Engineer: The target is the ethanolamine utilization protein EutP from Secundilactobacillus: MGKRPMFVGPIGCGKTSLIQRLTDQTYHYNKTQSIEYIQDYIDTPGEFIEHRRMYTNIATTGMEASVIVIIQAVNDSRLIFPEGFSTMFSSPAIGVVNKIDLIDNDTKSADFQRVAGQLKRAGATTIVPVSALKATNIDQLSQQIHAHLTSKDWDVKQ

The starting design is a 71-residue minibinder: NFNFYDDDISYEDYRRFMKNFYKFFKKYFKKHGAKNFRELSKEEQKRLFDEFFKKHGWKAVKIFLKLFFGV

The two are predicted to dock like this:
């Protein structure tokens, strides 16, 4: 069976740019049709009740993942993911500290260690420092995602 | 900039959503004898999201989509 990563992160974490970089690295995240469809219905809040089943189906499909990628920007000092967050899923969690260009790629900095620690407490077993803006360590992240999927029927295309 | 209709979602709104999401899901798992989301049947998974979105409303849907599907 084909499996895919699930990316989770708040506004400002750089999730969209990171996924774009990873898509250029031969992984596919098919969000285009679903997002355009969702956007058409989101513009009419009064139709929420009529479309709740659609959002429910999108949500349940999106939660079918073999690895969970939780993303937080290095300059974000707030607690985003509660301790034990990944226990809701049966899949391993990769923690991504994005925007490391803001700290000159210094993974020994206090800011990096704080965010990495938060992601570890949320359940990430691997921490990958990246910069989606500069394409730093994108291949390392891609390899970590693939390593969690190598025995899992992940279908990678270019 | 692409966005999902509403820019009034604060950082604290995301934090509150994550607490509600985690608490609601863990409670539902326990009630159904599951350890995690994947141990629920597909029907139970759909009902869980339907009940969560119904309880927490449109704002919860928007935050979920931004968290899990991007902008």
């Amino acid at each position: 069976m084909g499996k895919r990563p699930m990316f989770v992160g708040p506004i400002g974490c750089g999730k969209t740019s990171l996924i774009q970089r990873l898509t250029d690295q031969t992984y596919h995240y098919n969000k285009t049709q679903s997002i355009e469809y969702i956007q058409d219905y989101i513009d009419t809040p009064g139709e929420f009740i009529e479309h709740r089943r659609m959002y429910t189906n999108i949500a349940t499909t999106g939660m079918e993942a073999s690895v969970i990628v939780i993303i937080q920007a290095v300059n974000d000092s707030r607690l985003i993911f509660p301790e034990g967050f990944s226990t809701m899923f049966s899949s391993p969690a990769i923690g991504v500290v994005n925007k490391i260009d803001l700290i000159d790629n210094d993974t020994k900095s206090a800011d990096f260690q704080r965010v990495a620690g938060q992601l570890k407490r949320a359940g990430a077993t691997t921490i990958v420092p990246v910069s989606a803006l500069k394409a730093t360590n994108i291949d390392q992240l891609s390899q970590q995602i693939h390593a969690h999927l190598t025995s899992k029927d992940w279908d990678v295309k270019q | 900039n692409f966005n999902f209709y509403d820019d009034d979602i604060s950082y604290e709104d995301y934090r509150r959503f994550m607490k509600n999401f985690y608490k609601f899901f863990k409670k539902y798992f326990k009630k159904h004898g599951a350890k995690n989301f994947r141990e629920l049947s597909k029907e139970e998974q759909k009902r869980l999201f339907d009940e969560f979105f119904k309880k927490h409303g449109w704002k919860a849907v928007k935050i979920f989509l931004k968290l899990f599907f991007g902008v």

How does it sit?

Analyst: All structures and binding outcomes here are computed predictions, not measurements. The binder's first helix lies against target P10 and the stretch from R78 to M88. Its second covers target R52 to E64, and its third reaches target M6, V8, G9 and Y55.

Engineer: What do K26M, K46H and L67M do to the binder?

Analyst: They are predicted to strengthen binding and are carried forward. M26 gives up a hydrogen bond to target T87, while H46 gains one to target N57. M67 keeps the backbone hydrogen bond with target G9 and adds packing against P10. No mutation can be credited alone.

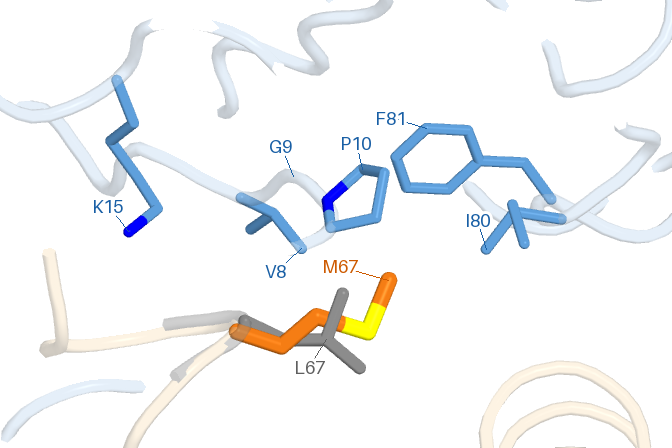
L67M near target G9, P10 and K15, with the old side chain gray, the new orange and target residues blue. Only one of the repeated predictions is pictured each time, with dashes for its possible hydrogen bonds; a bond that most other predictions lack is treated as absent in the text.

Engineer: And D6Y, F25L and F69L on top of those?

Analyst: Predicted affinity decreases relative to the best design so far. Position 6 has no stable target contact, and L25 still meets target M88. L69 keeps target I58 but loses G62. The smaller leucines may fill their sites less well.

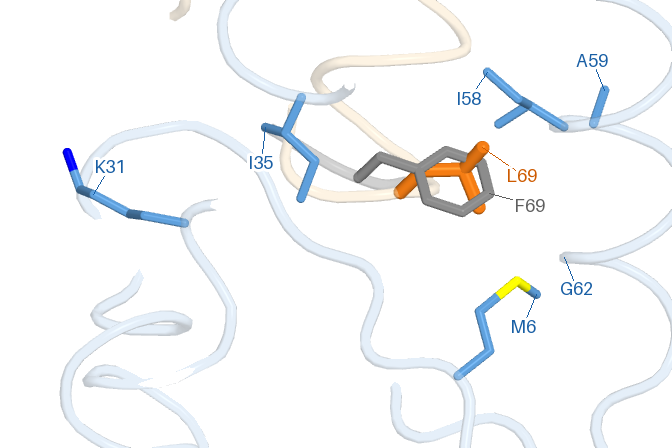
F69L near target I58 and G62.

Engineer: What about E39D, K66R and M67V?

Analyst: This variant is a poorer predicted binder. Position 39 stays off the interface. In helix 3, R66 loses packing with target I11, and V67 with target G9 and P10. Backbone hydrogen bonds persist, suggesting that side-chain fit matters too.

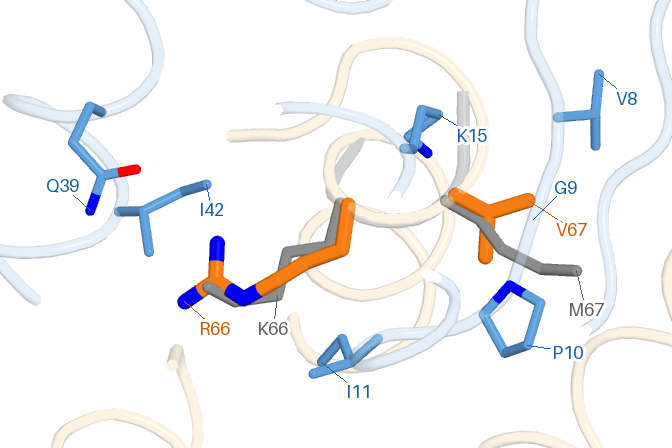
M67V and K66R beside target G9, P10 and I11.

Engineer: F37E with D50K?

Analyst: The predicted effect is strongly negative, and no reliable pose emerges. Binder F37 had rested against target T60 and M63, and D50 had formed a salt bridge with target R52. Burying a carboxylate and facing arginine with lysine could both be costly.

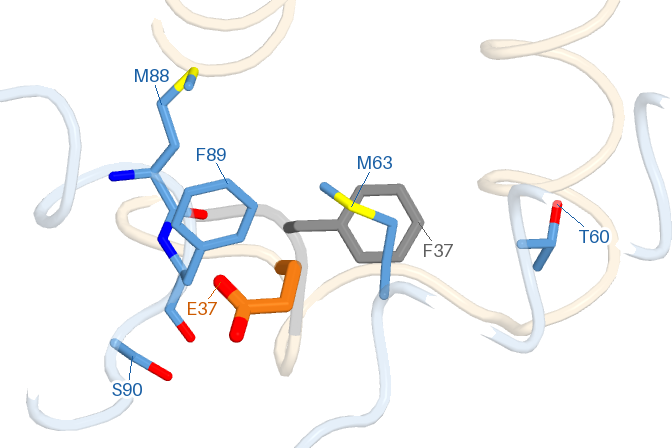
F37E, overlaid on the earlier pose, near target T60, M63 and M88.

Engineer: How do M18T, K42P and M67F fare?

Analyst: They are predicted to weaken binding. F67 gains contacts, but T18 trades packing against target F81, P82 and F85 for a hydrogen bond to the I80 backbone. P42 loses the salt bridge to target E64. Those losses may outweigh the gains.

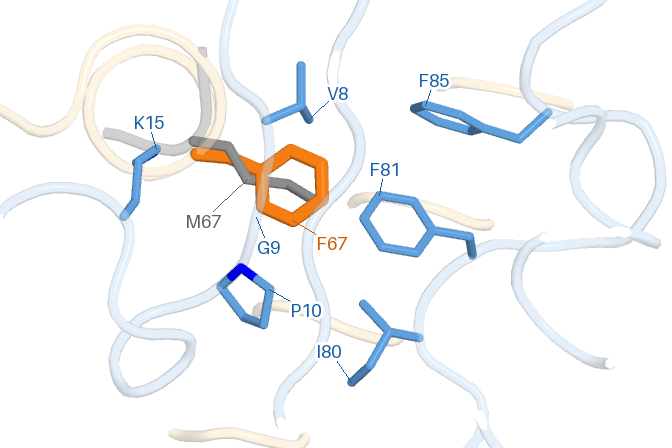
M67F among target V8, P10, I80 and F81.

Engineer: And Y5E, H46L and F68V?

Analyst: Predicted affinity falls. E5 reaches target I11, but L46 cannot hydrogen-bond to target N57, and the shorter V68 loses target V8. Binder M67 also leaves target G9 and P10, so the ring at 68 may help seat its neighbor.

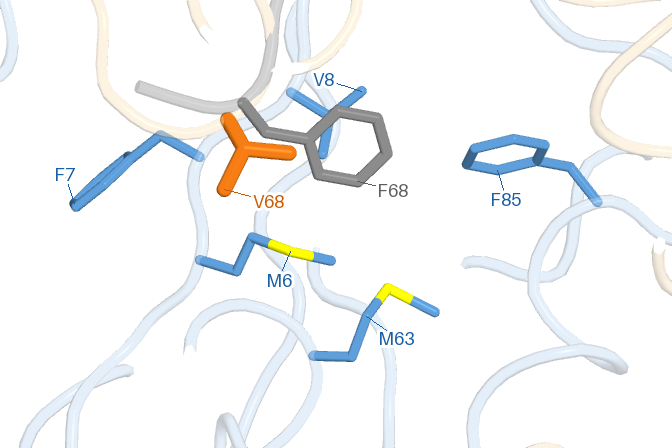
F68V beside target M6 and V8.

Engineer: What happens with K19Y and F69I?

Analyst: Predicted affinity increases, and both are kept. Y19 makes no lasting contact, while I69 holds target I58 and loses G62, just as leucine did. Binder R38 gains hydrogen bonds to target A65 and S90, but contacts at the mutated positions don't explain the improvement.

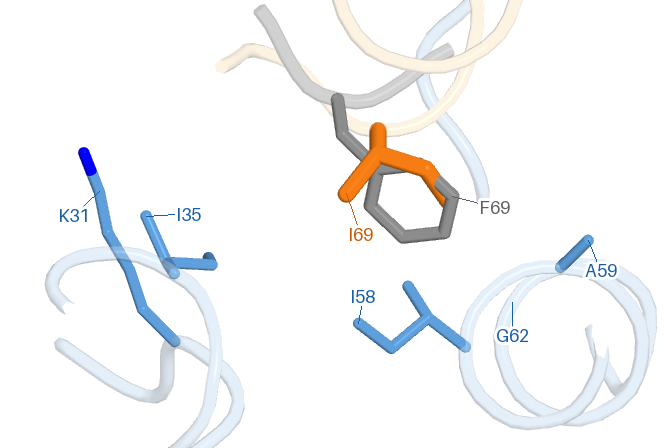
F69I near target I58 and G62.

Engineer: N36K, W58I and M67Y?

Analyst: That gives a much poorer predicted binder. K36 only grazes target M88 to S90, I58 loses target P45, and Y67 loses the backbone bond with target G9. Loosening separate patches together probably compounds the damage.

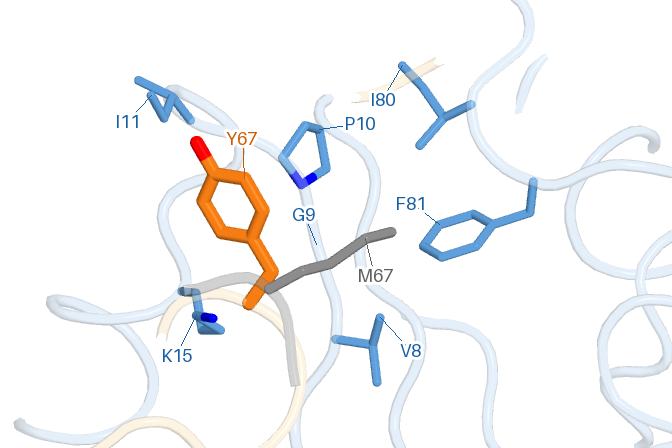
M67Y near target G9, P10 and I11.

Engineer: What about F25Y and F68R?

Analyst: They are predicted to weaken binding sharply, leaving no dependable pose. F25 had touched target M88, and F68 target M6, V8 and F85. Arginine's charge seems ill suited to that nonpolar patch, though tyrosine may contribute.

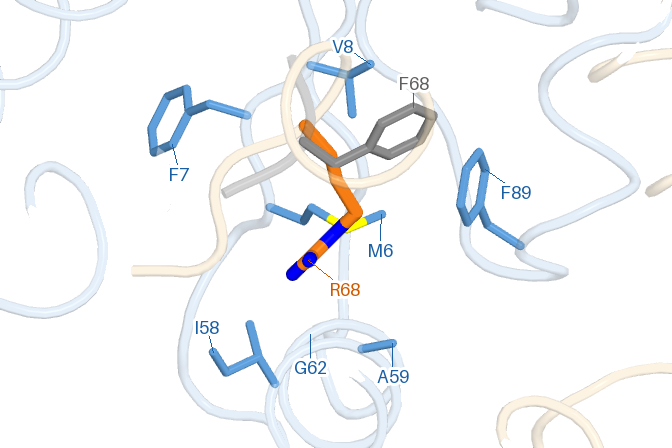
F68R near target M6, F7 and V8.

Engineer: And F21I, K35H and F49M?

Analyst: The predicted effect is negative. I21 scarcely reaches target M88, and position 35 remains peripheral. M49 keeps target T60 but loses A59 and M63. The aromatic rings probably cover these surfaces better.

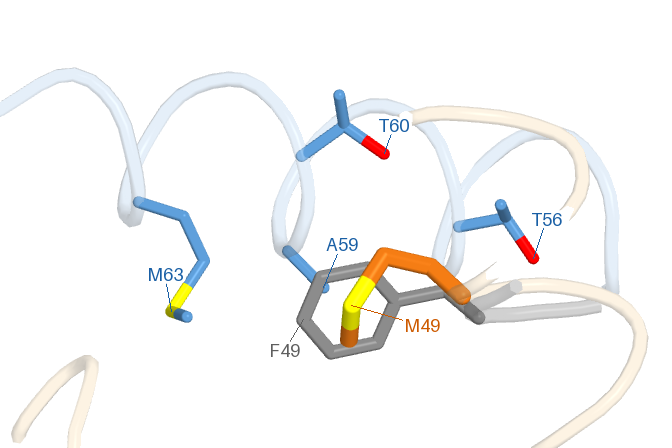
F49M against target A59, T60 and M63.

Engineer: What does Y14E do alone?

Analyst: It is predicted to strengthen binding and joins the best design so far. On helix 1, E14 preserves packing with target P10 and I11, adding a hydrogen bond to the I11 backbone and a salt bridge to target R78. A carboxylate suits both partners, which likely explains the gain.

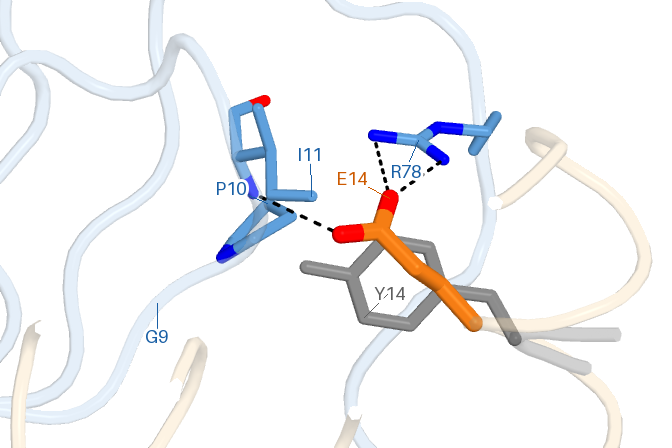
Y14E beside target P10, I11 and R78.

Engineer: F4K, M26S and M67F?

Analyst: Predicted affinity decreases. K4 loses target Q39 and I42, and S26 loses target M88. F67 adds target I80, apparently too little to offset the missing hydrophobic packing.

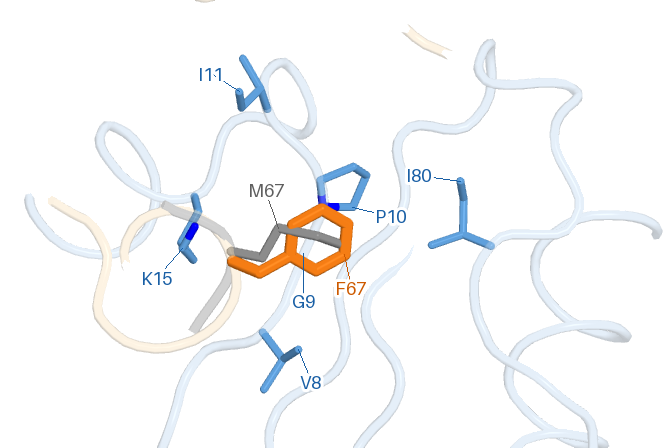
M67F near target G9, P10 and I80.

Engineer: How about F37W and F64M?

Analyst: The variant is a poorer predicted binder. W37 retains target T60, M63 and M88, and M64 retains target A59, so the cause is unclear. Neighboring binder residues lose packing with target F89 and S90, perhaps because tryptophan crowds the loop.

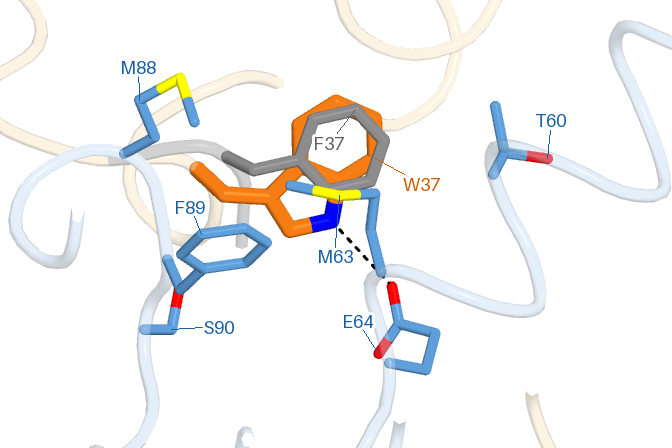
F37W among target T60, M63, M88 and F89.

Engineer: And Y11S?

Analyst: Predicted affinity is essentially unchanged, so tyrosine stays. Serine still touches target R78 and adds a hydrogen bond to it, possibly balancing the loss of the ring.

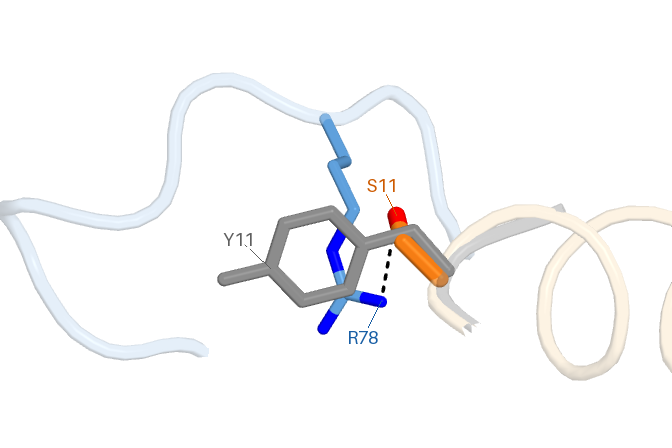
Y11S beside target R78.

Engineer: What if Y11S comes with R15Q and K66I?

Analyst: The predicted effect is positive, and all three are carried forward. S11 hydrogen-bonds to target R78 through side chain and backbone, and Q15 now rests against it. I66 keeps lysine's contacts with target I11 and K15, while the binder's tail gains target K15 and T16. Since Y11S alone was neutral, removing positive charges near target R78 and K15 may be what helps.

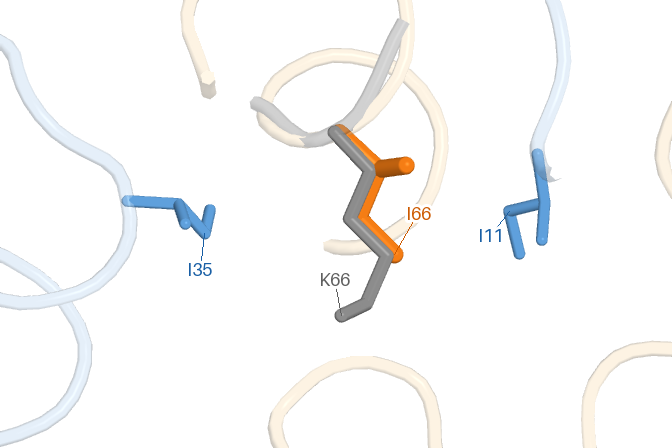
K66I near target I11 and I35.

Engineer: E14K, F25D and L65F?

Analyst: Predicted affinity drops steeply, and the binder cannot be placed with confidence. K14 reverses the charge that paired with target R78, D25 puts an acid where phenylalanine met target M88, and F65 enlarges a side chain that touched target I38. Any could contribute.

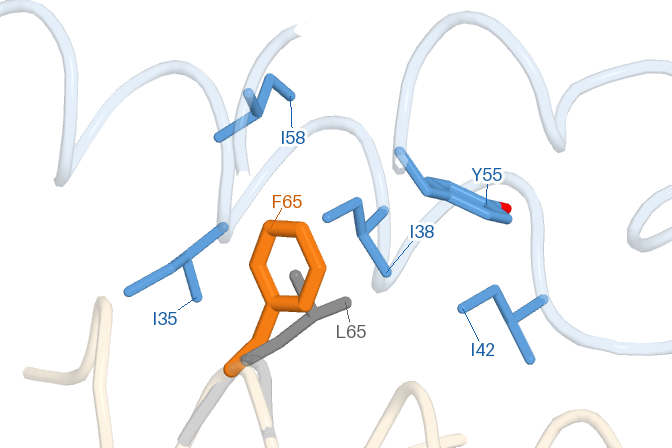
L65F near target I38, I42 and Y55.

Engineer: What about E14Y, F64M and I66S?

Analyst: This is a far poorer predicted binder. Y14 forfeits the salt bridge to target R78 and the hydrogen bond to I11. M64 loses target M63 and only brushes A59, while S66 preserves the existing contacts. Undoing the favorable Y14E probably accounts for part of it.

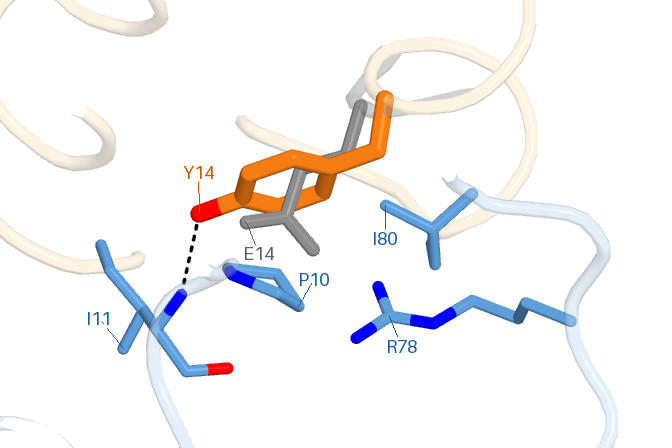
E14Y beside target P10, I11 and R78.

Engineer: And H46K with I66K?

Analyst: Predicted binding stays about level, and neither is adopted. K46 exchanges target N57 for T56, and K66 still meets target I11 and K15. Unless their effects cancel, both positions tolerate lysine.

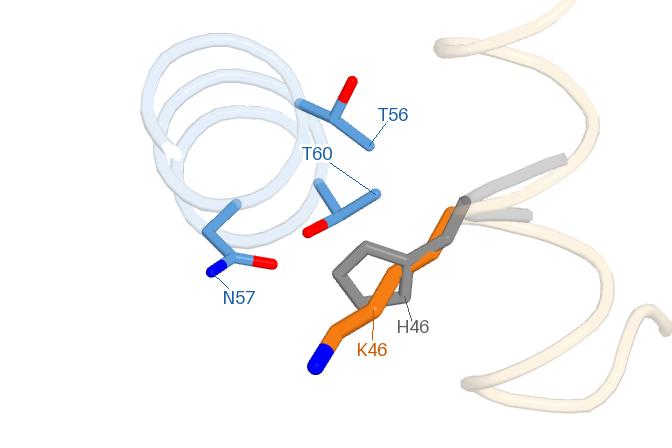
H46K near target T56, N57 and T60.

Engineer: F25R, F49S and W58V?

Analyst: They are predicted to weaken binding greatly. R25 brings charge against target M63 and M88. S49 hydrogen-bonds to target T60 but loses A59 and M63, and V58 loses target Y55. The new polar bond seems a poor substitute for aromatic packing.

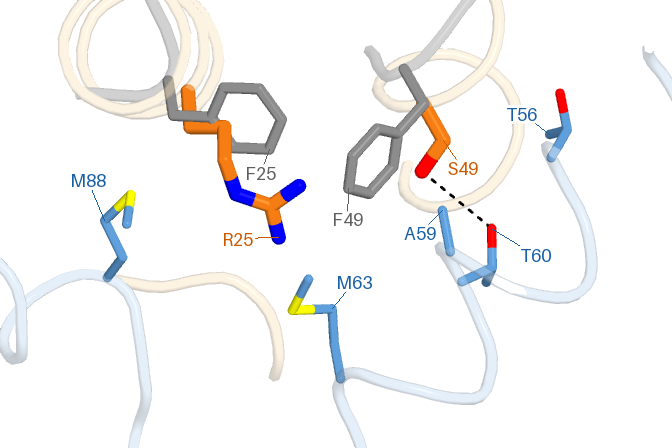
F49S and F25R near target A59, T60, M63 and M88.

Engineer: Which design is best overall?

Analyst: The one carrying Y11S, Y14E, R15Q, K19Y, K26M, K46H, K66I, L67M and F69I, a far better predicted binder than the start: NFNFYDDDISSEDEQRFMYNFYKFFMKYFKKHGAKNFRELSKEEQHRLFDEFFKKHGWKAVKIFLIMFIGV

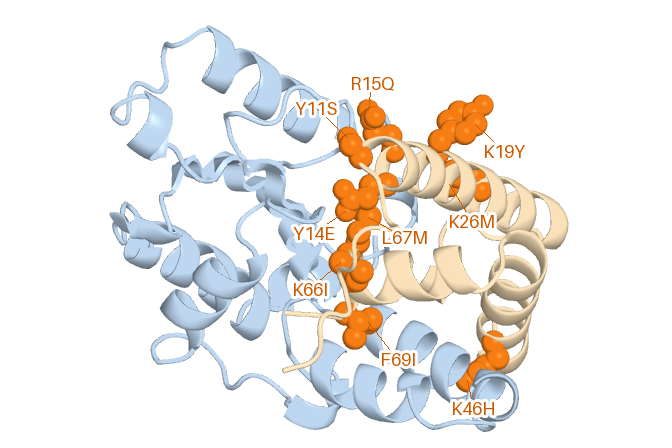
The final complex, with the target pale blue, the binder pale orange and side chains changed from the start as orange spheres.

Engineer: What does this target want from a binder?

Analyst: The predictions favor broad hydrophobic coverage: binder M18, F21 and F25 against target F81 to M88, F37 and F49 against target T60 and M63, W58 against target F48 and Y55, and F68 against target M6 and V8. Methionine suits position 67, where the backbone pairs with target G9.

Around that core, they favor glutamate at 14 and neutral polar residues at 11 and 15, all facing target R78, with binder D50 and K42 keeping their salt bridges. They disfavor shrinking or charging the core aromatics and reversing paired charges. Y14E is the only gain isolated to one mutation, so the other preferences are inferred from combinations.